Side-chain swaps in a nanobody directed at an Acidobacteriota S24/S26 peptidase domain

The site on this target, a peptidase S24/S26A/S26B/S26C domain-containing protein from an Acidobacteriota bacterium, posed a problem of mixed chemistry. Hydrophobic side chains on its strands lay beside polar loops, one of them acidic, so a binder had to cover nonpolar surface while finding partners for the polar groups it buried. All structures and binding outcomes described here were estimated by computation, and none was measured.

Target sequence: MMMEIYRLKPRSEKFCLMATVGSVSAGEPQEIENIFERVDLNEFITHGSEEVFMIRADGDSMETEIISGDWLIVNRNLQANAGDKILARVGNSYTVKNFESGRNGLRLVASNGKYAPRKLTANDDCEIFGVVTHVLHSLKKI

Starting binder, a 113-residue nanobody (VHH): DVQLVESGGGLVQPGGSLRLSCAASESNIRYYAMAWYRQGPGEQRELVAVIYVPGITNYADSVKGRFTISRDNAKNMVYLLMSNLRPEDTAVYYCNRKDGGPWGQGTQVTVSS

The predicted pose of the binder on its target:
Amino acid sequence: MMMEIYRLKPRSEKFCLMATVGSVSAGEPQEIENIFERVDLNEFITHGSEEVFMIRADGDSMETEIISGDWLIVNRNLQANAGDKILARVGNSYTVKNFESGRNGLRLVASNGKYAPRKLTANDDCEIFGVVTHVLHSLKKI
Amino acid sequence: DVQLVESGGGLVQPGGSLRLSCAASESNIRYYAMAWYRQGPGEQRELVAVIYVPGITNYADSVKGRFTISRDNAKNMVYLLMSNLRPEDTAVYYCNRKDGGPWGQGTQVTVSS
């Protein structure tokens, strides 16, 4: 089964999702003054990039960080560093893995420990589509 | 009319260095994994280096540690820096998208004492 990848468009002039941004200390009480501000959610996620994509996760290889059914935000304008989560295409299937680079070469590593790391060779039928920046996990069914 | 033009090849002694360039004339290469390939006399074309969209690079074992692929998306260029060249690196070098496309003329690299 091939997962669908959705391109996120730059913001529409008719649409602005407001988000309230704030933080609190887990320790001592703090004044909650001027912590609310309007944030364009599309801009917050894409940073104006036209190369931002959304894909639904399928499977358990990235548990517990990513749960099957989560939406992933993938940015193709970012440079990847070791430890980043990346969207790869291996053969005809998309998969999300942690990217590792070390003395034994490049490796694609599941967050779920029951999956073995995969060494990536230059000749593999593999493409690295982009860097996963966000996971949208629904806590309540809608 | 998307063409990739390779240049920078030449004759070099063993142990020498060369820098190959690949110019794209139309399509924005930033959206594709780009690769260098080579074809020696009587041999099949082989991939030697790849650079993926988020900047991750990988190499064939035969060139690892000696070759460096890079890209300049603003100039729409891909490069291959070849160091410590050996006679077996003699080949025509080609640049292409990793997922395939029309081949250019390539650039000849000859390593000979």

Residues are numbered sequentially along each chain, not by an antibody scheme. In the starting model, the binder's CDR2 made most of the contacts, lying across the target's Ala80, Phe99, Leu106, Ala122, Glu127 and Ile128. CDR1 met the target around Arg76 and Asn77, and Lys98 of CDR3 hydrogen-bonded to the backbone of the target's Asp124 and Cys126. Every swap was in the binder, and each mutant was compared with its parent, the best design up to that point.

Binding after Tyr59Phe was predicted to be on par with that of the parent, which was kept. Either ring at this CDR2 position only grazed the target's Ala122, suggesting that the hydroxyl contributed little. Elsewhere, the binder's Arg30 lost its hydrogen bond to the target's Asn77 at no evident cost.

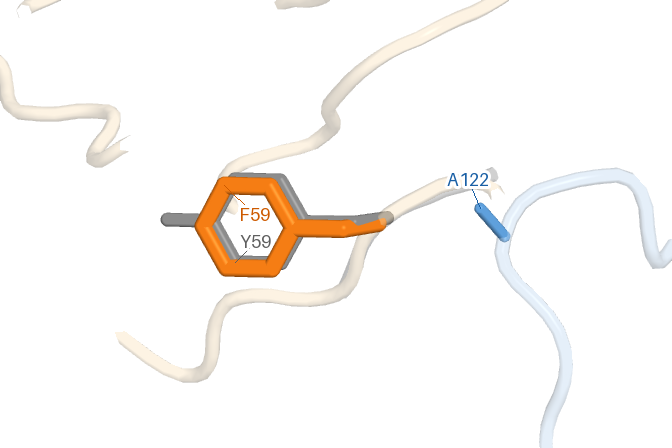
Tyr59Phe beside Ala122, with the old side chain in gray, the new one in orange and target residues in blue. Throughout, dashed lines are the polar contacts of just the one model drawn; the description keeps to bonds found in a majority of the models.

With Gly55Ser/Asn58Gly adopted, the binder was expected to hold the target far more loosely, and no reliable pose emerged. In the parent's CDR2, Gly55 had brushed the target's Gln79, while Asn58 had rested on Leu106 and Ala122 and hydrogen-bonded to the Leu120 backbone. Removing that side chain or restricting the flexible glycine could each have been responsible.

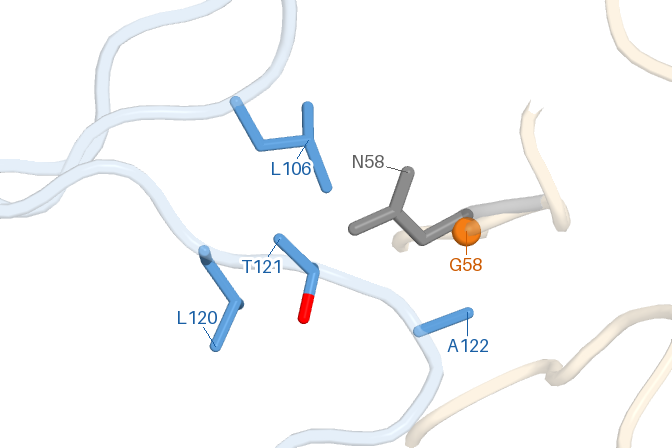
Asn58Gly with the target's Leu106, Leu120, Thr121 and Ala122.

When Tyr52Pro/Gly55Ala was introduced, the modelled complex was much weaker. Tyr52 had lain against the target's Glu127 and Ile128. The mutant docked differently, with Pro52 on Gln79 and Ala55 against Asn77 and Leu78, its backbone hydrogen-bonded to that of Arg76. These loop contacts apparently did not replace the original fit, although neither swap could be blamed individually.

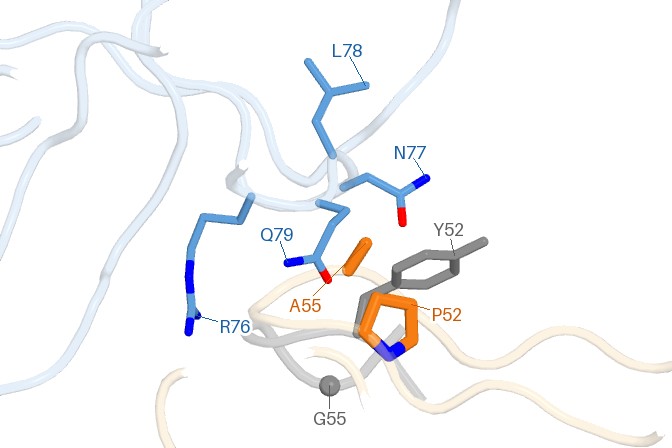
Tyr52Pro/Gly55Ala with the target's Arg76, Asn77, Leu78 and Gln79.

Val53Thr/Pro54Thr made predicted binding far weaker and left the binder without a convincing placement. Val53 had touched the target's Arg76, and Pro54 had nestled against Ala80 and Ile128, with a main-chain hydrogen bond to Ala80. The threonines added polarity and removed the proline's constraint on CDR2, and either effect may have mattered.

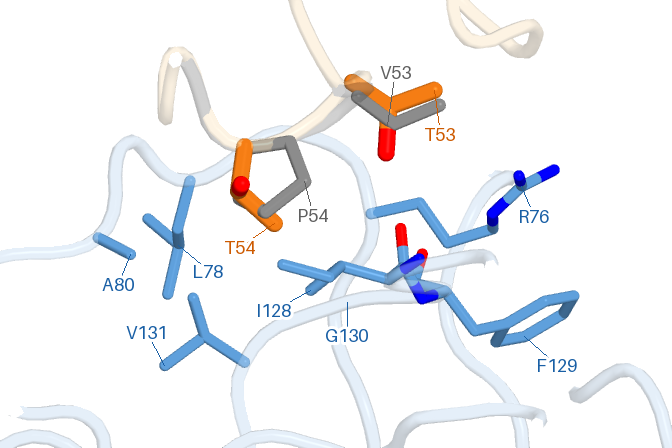
Val53Thr/Pro54Thr near the target's Arg76, Ala80 and Ile128.

When introduced into this binder, Ile29Leu/Ile56Val improved predicted binding, and the mutant became the parent. Position 29 in CDR1 made no lasting target contact with either side chain. Val56, one carbon smaller than isoleucine, covered the same hydrophobic patch of Ala80, Phe99 and Ile128. The binder's Tyr52 gained contact with the target's Leu120, while Lys98 lost its bond to the Cys126 backbone. CDR2 may have settled more snugly, but the credit could not be divided between the swaps.

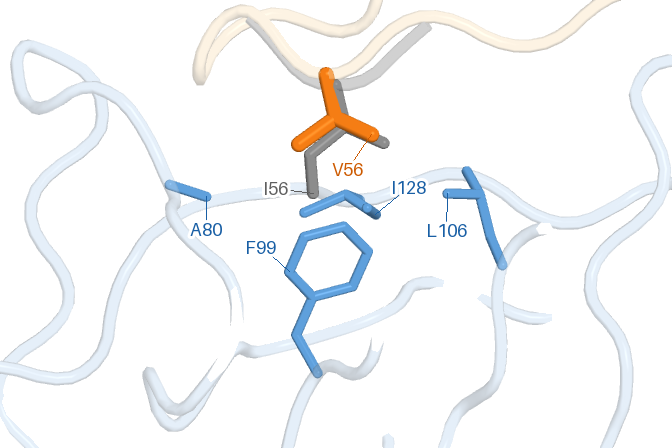
Ile56Val with the target's Ala80, Phe99, Leu106 and Ile128.

Computed binding after Val50Phe was far worse than that of the parent, with no dependable pose. Val50, at the start of CDR2, had sat against the target's Ala122, where there was probably too little room for a phenyl ring.

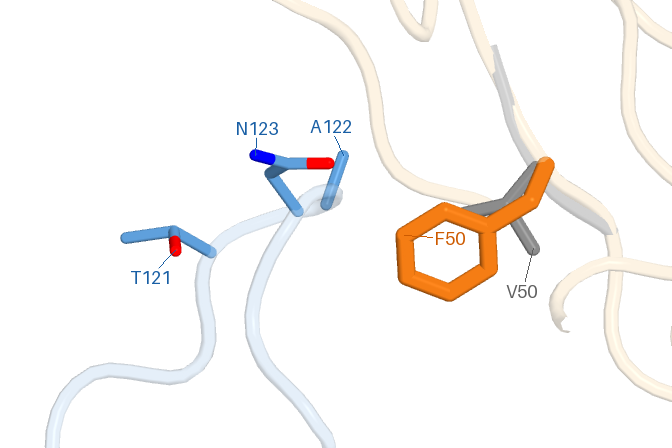
Val50Phe with the target's Thr121, Ala122 and Asn123.

Once Tyr52Phe was adopted, the binder was predicted to bind much more loosely. The ring stayed on the target's Glu127 and Ile128 but exchanged Leu120 for Cys126, while the binder's Val50 lost contact with Ala122 and Pro54 no longer lay against Ala80. The hydroxyl may have helped to seat CDR2, although these modest changes did not fully explain so large a loss.

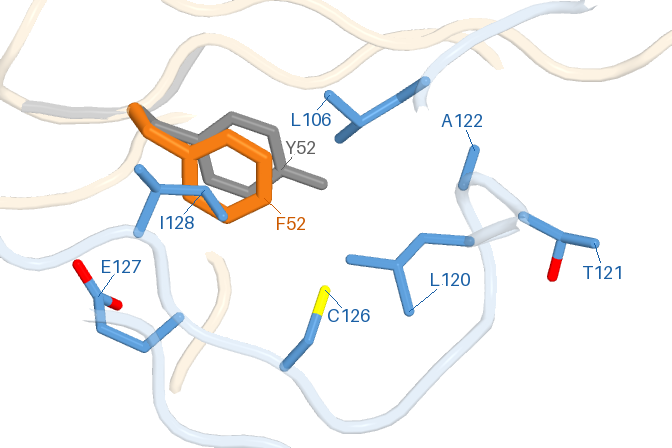
Tyr52Phe among the target's Leu120, Cys126, Glu127 and Ile128.

With Ala33Tyr in place, the computed complex was far weaker and its geometry uncertain. Ala33 in CDR1 had made only glancing contact with the target's Glu127. A bulky ring there plausibly obstructed the approach to that strand.

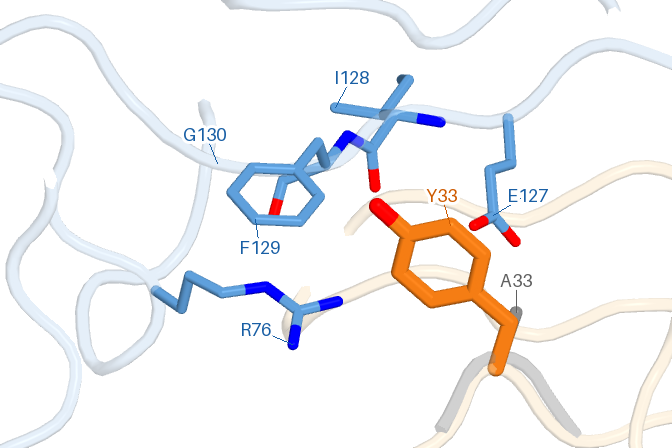
Ala33Tyr near the target's Arg76, Glu127 and Ile128.

Asn58Leu made no clear difference to predicted binding and was not carried forward. Leucine gave up the asparagine's hydrogen bond to the target's Leu120 backbone but leaned on that residue instead, retaining Leu106, Thr121 and Ala122. The binder's Tyr52 traded its Leu120 contact for a hydrogen bond to the Cys126 backbone. Nonpolar contact from a similarly sized side chain seemed able to stand in for the polar bond.

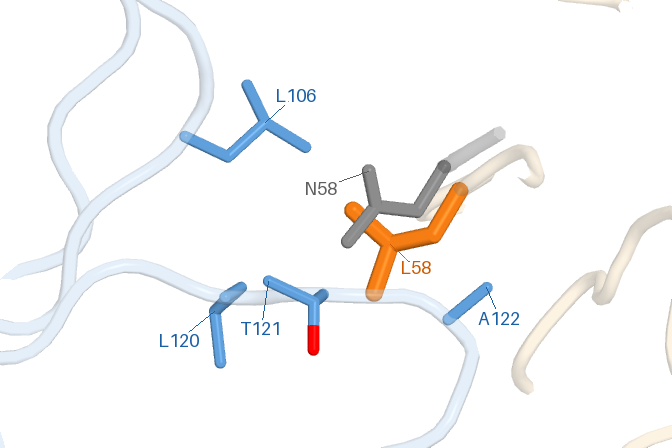
Asn58Leu with the target's Leu106, Leu120, Thr121 and Ala122.

In this binder, Ala33Tyr/Pro54Leu severely impaired modelled binding, and no credible pose was found. Pro54 had fitted against the target's Gln79, Ala80 and Ile128 through Gly130, while Ala33 lay near Glu127. Because Ala33Tyr alone had already caused a large loss, this mutant revealed little about leucine at position 54.

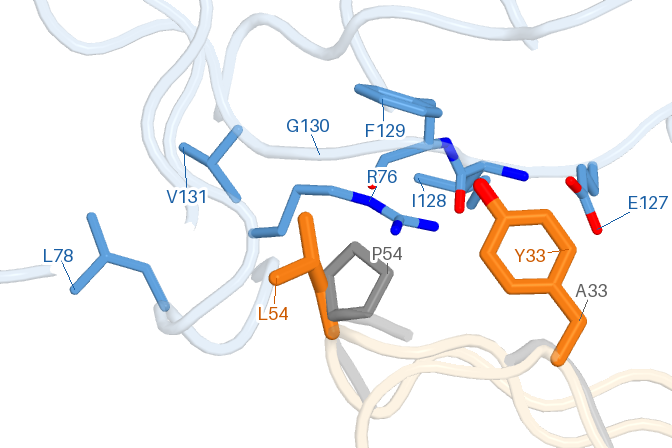
Ala33Tyr/Pro54Leu near the target's Arg76 and Glu127 through Val131.

Binding after Tyr52His/Val53Gln was predicted to be far worse than that of the parent. The binder shifted, so that His52 met the target's Leu78 instead of Leu120, Glu127 and Ile128, and Gln53 lay on Ile128 where valine had touched Arg76. The binder's Pro54 lost its packing on Ala80 and Ile128 and its main-chain bond to Ala80. The paired swaps left the cause of this slippage open.

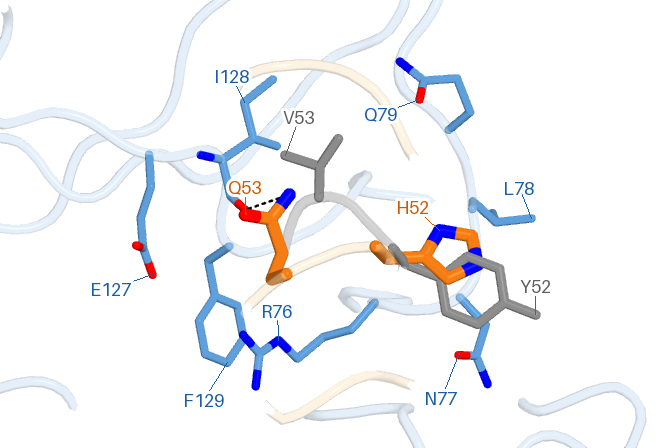
Tyr52His/Val53Gln with the target's Arg76, Leu78, Glu127 and Ile128.

Once Val53Gln was adopted alone, the binder was expected to bind more tightly, and this mutant became the parent. Valine had merely rested on the target's Arg76, whereas glutamine lay along Gln79 and hydrogen-bonded to it and to the backbone of Leu78 and Ala80. Its amide, both donor and acceptor, appeared well matched to this polar loop. In CDR1, Tyr31 gained packing on Arg76 and a hydrogen bond to Asn77, and the Ala33 backbone bonded to Glu127. These gains evidently outweighed Pro54 again losing its contacts with Ala80 and Ile128, which pointed to His52 as the liability in the preceding mutant.

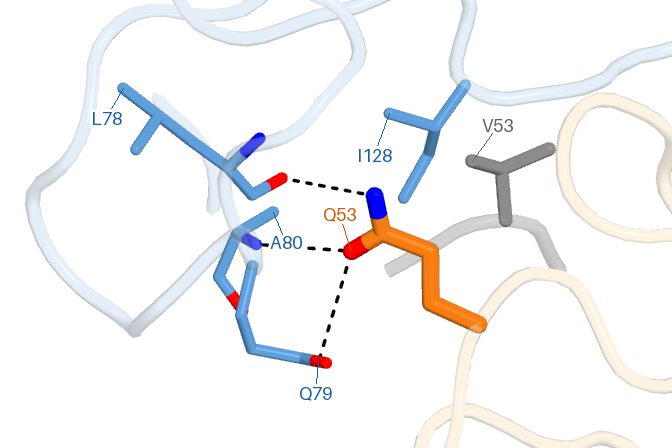
Val53Gln with the target's Leu78, Gln79, Ala80 and Ile128.

When Asn58Glu was introduced, the predicted complex was much weaker. Asn58 had bonded to the target's Leu120 backbone and lain on Thr121 and Ala122, whereas Glu58, in a different pose, scarcely reached Asn77. Since leucine had been tolerated, the lost hydrogen bond was an unlikely sole cause. More probably, a negative charge was unwelcome beside Leu106 and the loop bearing Asp124 and Asp125.

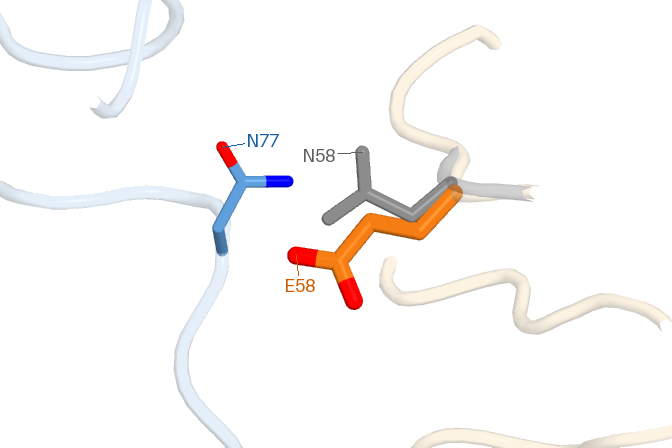
Asn58Glu with the target's Asn77.

Tyr52Glu/Tyr59Pro made computed binding far weaker, and the binder found no well-defined position. In this parent, Tyr52 spanned the target's Leu106, Leu120, Glu127 and Ile128, while Tyr59 only skimmed Ala122. Glutamate would have brought a negative charge to a largely nonpolar surface next to Glu127, and proline could have distorted the binder's backbone. The effects were not separable.

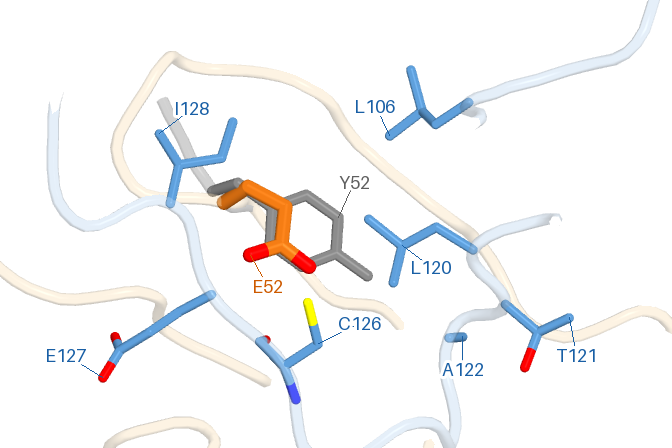
Tyr52Glu among the target's Leu106, Leu120, Glu127 and Ile128.

When introduced into the parent, Tyr52Thr impaired predicted binding, though less severely than the other mutants at this position. The binder took another pose, with Thr52 touching the target's Asn77 and hydrogen-bonding to the Arg76 backbone. Threonine kept a hydroxyl but presumably lacked the reach to bridge Leu106, Leu120 and Ile128 as tyrosine had.

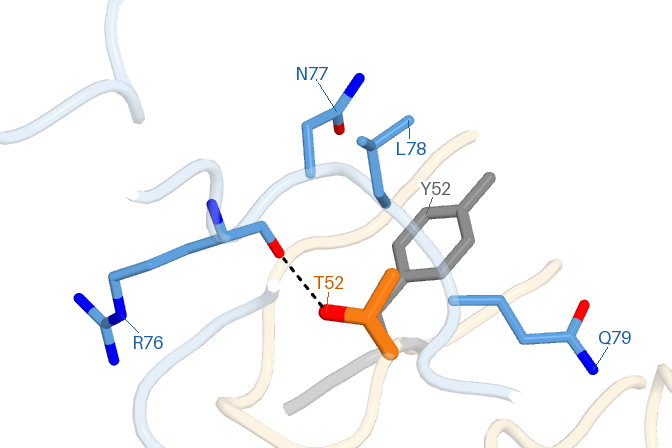
Tyr52Thr with the target's Arg76, Asn77, Leu78 and Gln79.

Modelled binding after Tyr52Arg/Val56Ile was far worse than that of the parent, and no pose could be trusted. Val56 had lain on the target's Phe99 and Leu106, close to the surface covered by Tyr52. Isoleucine had been accommodated in the starting design, so arginine was the likelier culprit, its charge perhaps ill suited to the leucines despite the nearby Glu127.

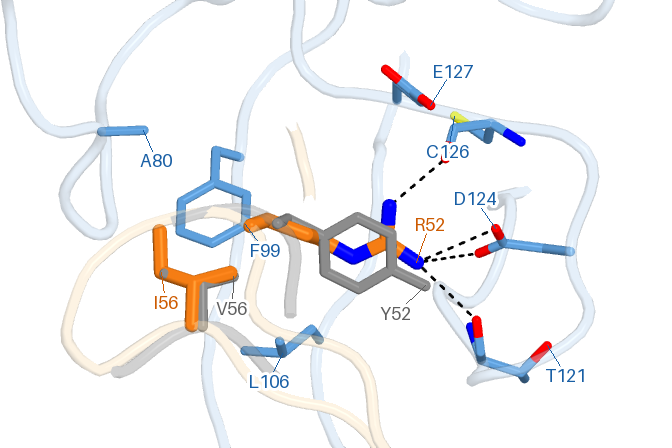
Tyr52Arg/Val56Ile near the target's Phe99, Leu106, Asp124 and Glu127.

With Ala33Gln adopted, the binder was predicted to bind far more loosely and lacked a reliable pose. Ala33 now sat directly against the target's Glu127 and bonded to it through its backbone. As both glutamine and tyrosine caused large losses, the constraint was probably one of size.

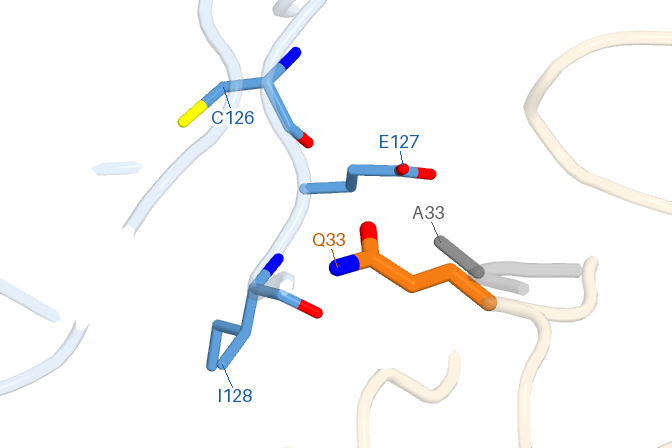
Ala33Gln with the target's Cys126, Glu127 and Ile128.

When Arg30Val was introduced, the computed complex was much weaker, with no clear binding orientation. Arg30 in CDR1 had only brushed the target's Asn77, so its contacts did not explain the result. An effect on loop shape or overall charge remained possible.

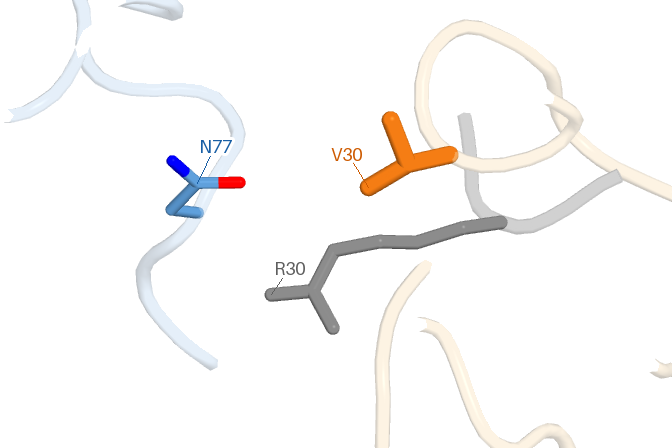
Arg30Val with the target's Asn77.

The best design overall was the Ile29Leu/Val53Gln/Ile56Val mutant. It was predicted to bind better than the starting nanobody, and its interface was modelled with moderate confidence.

Final binder sequence: DVQLVESGGGLVQPGGSLRLSCAASESNLRYYAMAWYRQGPGEQRELVAVIYQPGVTNYADSVKGRFTISRDNAKNMVYLLMSNLRPEDTAVYYCNRKDGGPWGQGTQVTVSS

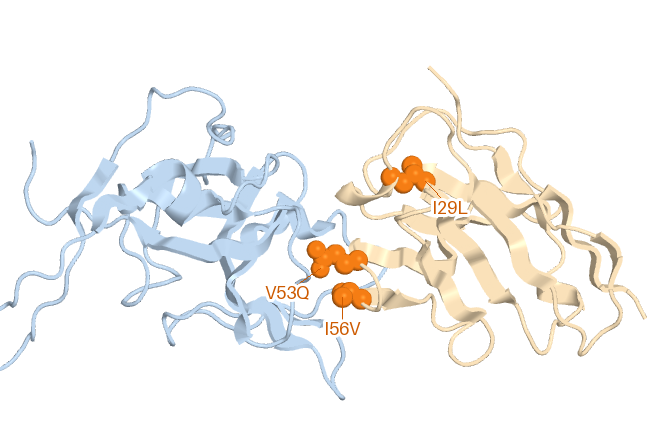
The final complex, with the target in pale blue, the binder in pale orange and side chains that differ from the start as orange spheres.

Taken together, the predictions favored an interface carried by the binder's CDR2. Tyrosine was preferred at position 52, over the target's Leu106, Leu120, Glu127 and Ile128, and even phenylalanine did not replace it. Position 53 benefited from a neutral amide that reached the target's loop from Leu78 to Ala80. A compact hydrophobic residue suited position 56, against Phe99 and Leu106, although valine's advantage was seen only together with Leu29. Position 58 accepted asparagine or leucine beside the target's Leu120 to Ala122, and position 59 either aromatic residue tested. The binder's Tyr31 and Lys98 added hydrogen bonds to the target's loops but were never varied, nor was its Asp99, which lay near the like charge of the target's Glu127.

The predictions disfavored larger side chains at binder positions 33 and 50, a negative charge at 58, valine in place of Arg30 and every replacement tried for Tyr52. Pro54 and Gly55 were changed only in double mutants, all predicted to bind much more weakly, so keeping them was the cautious choice.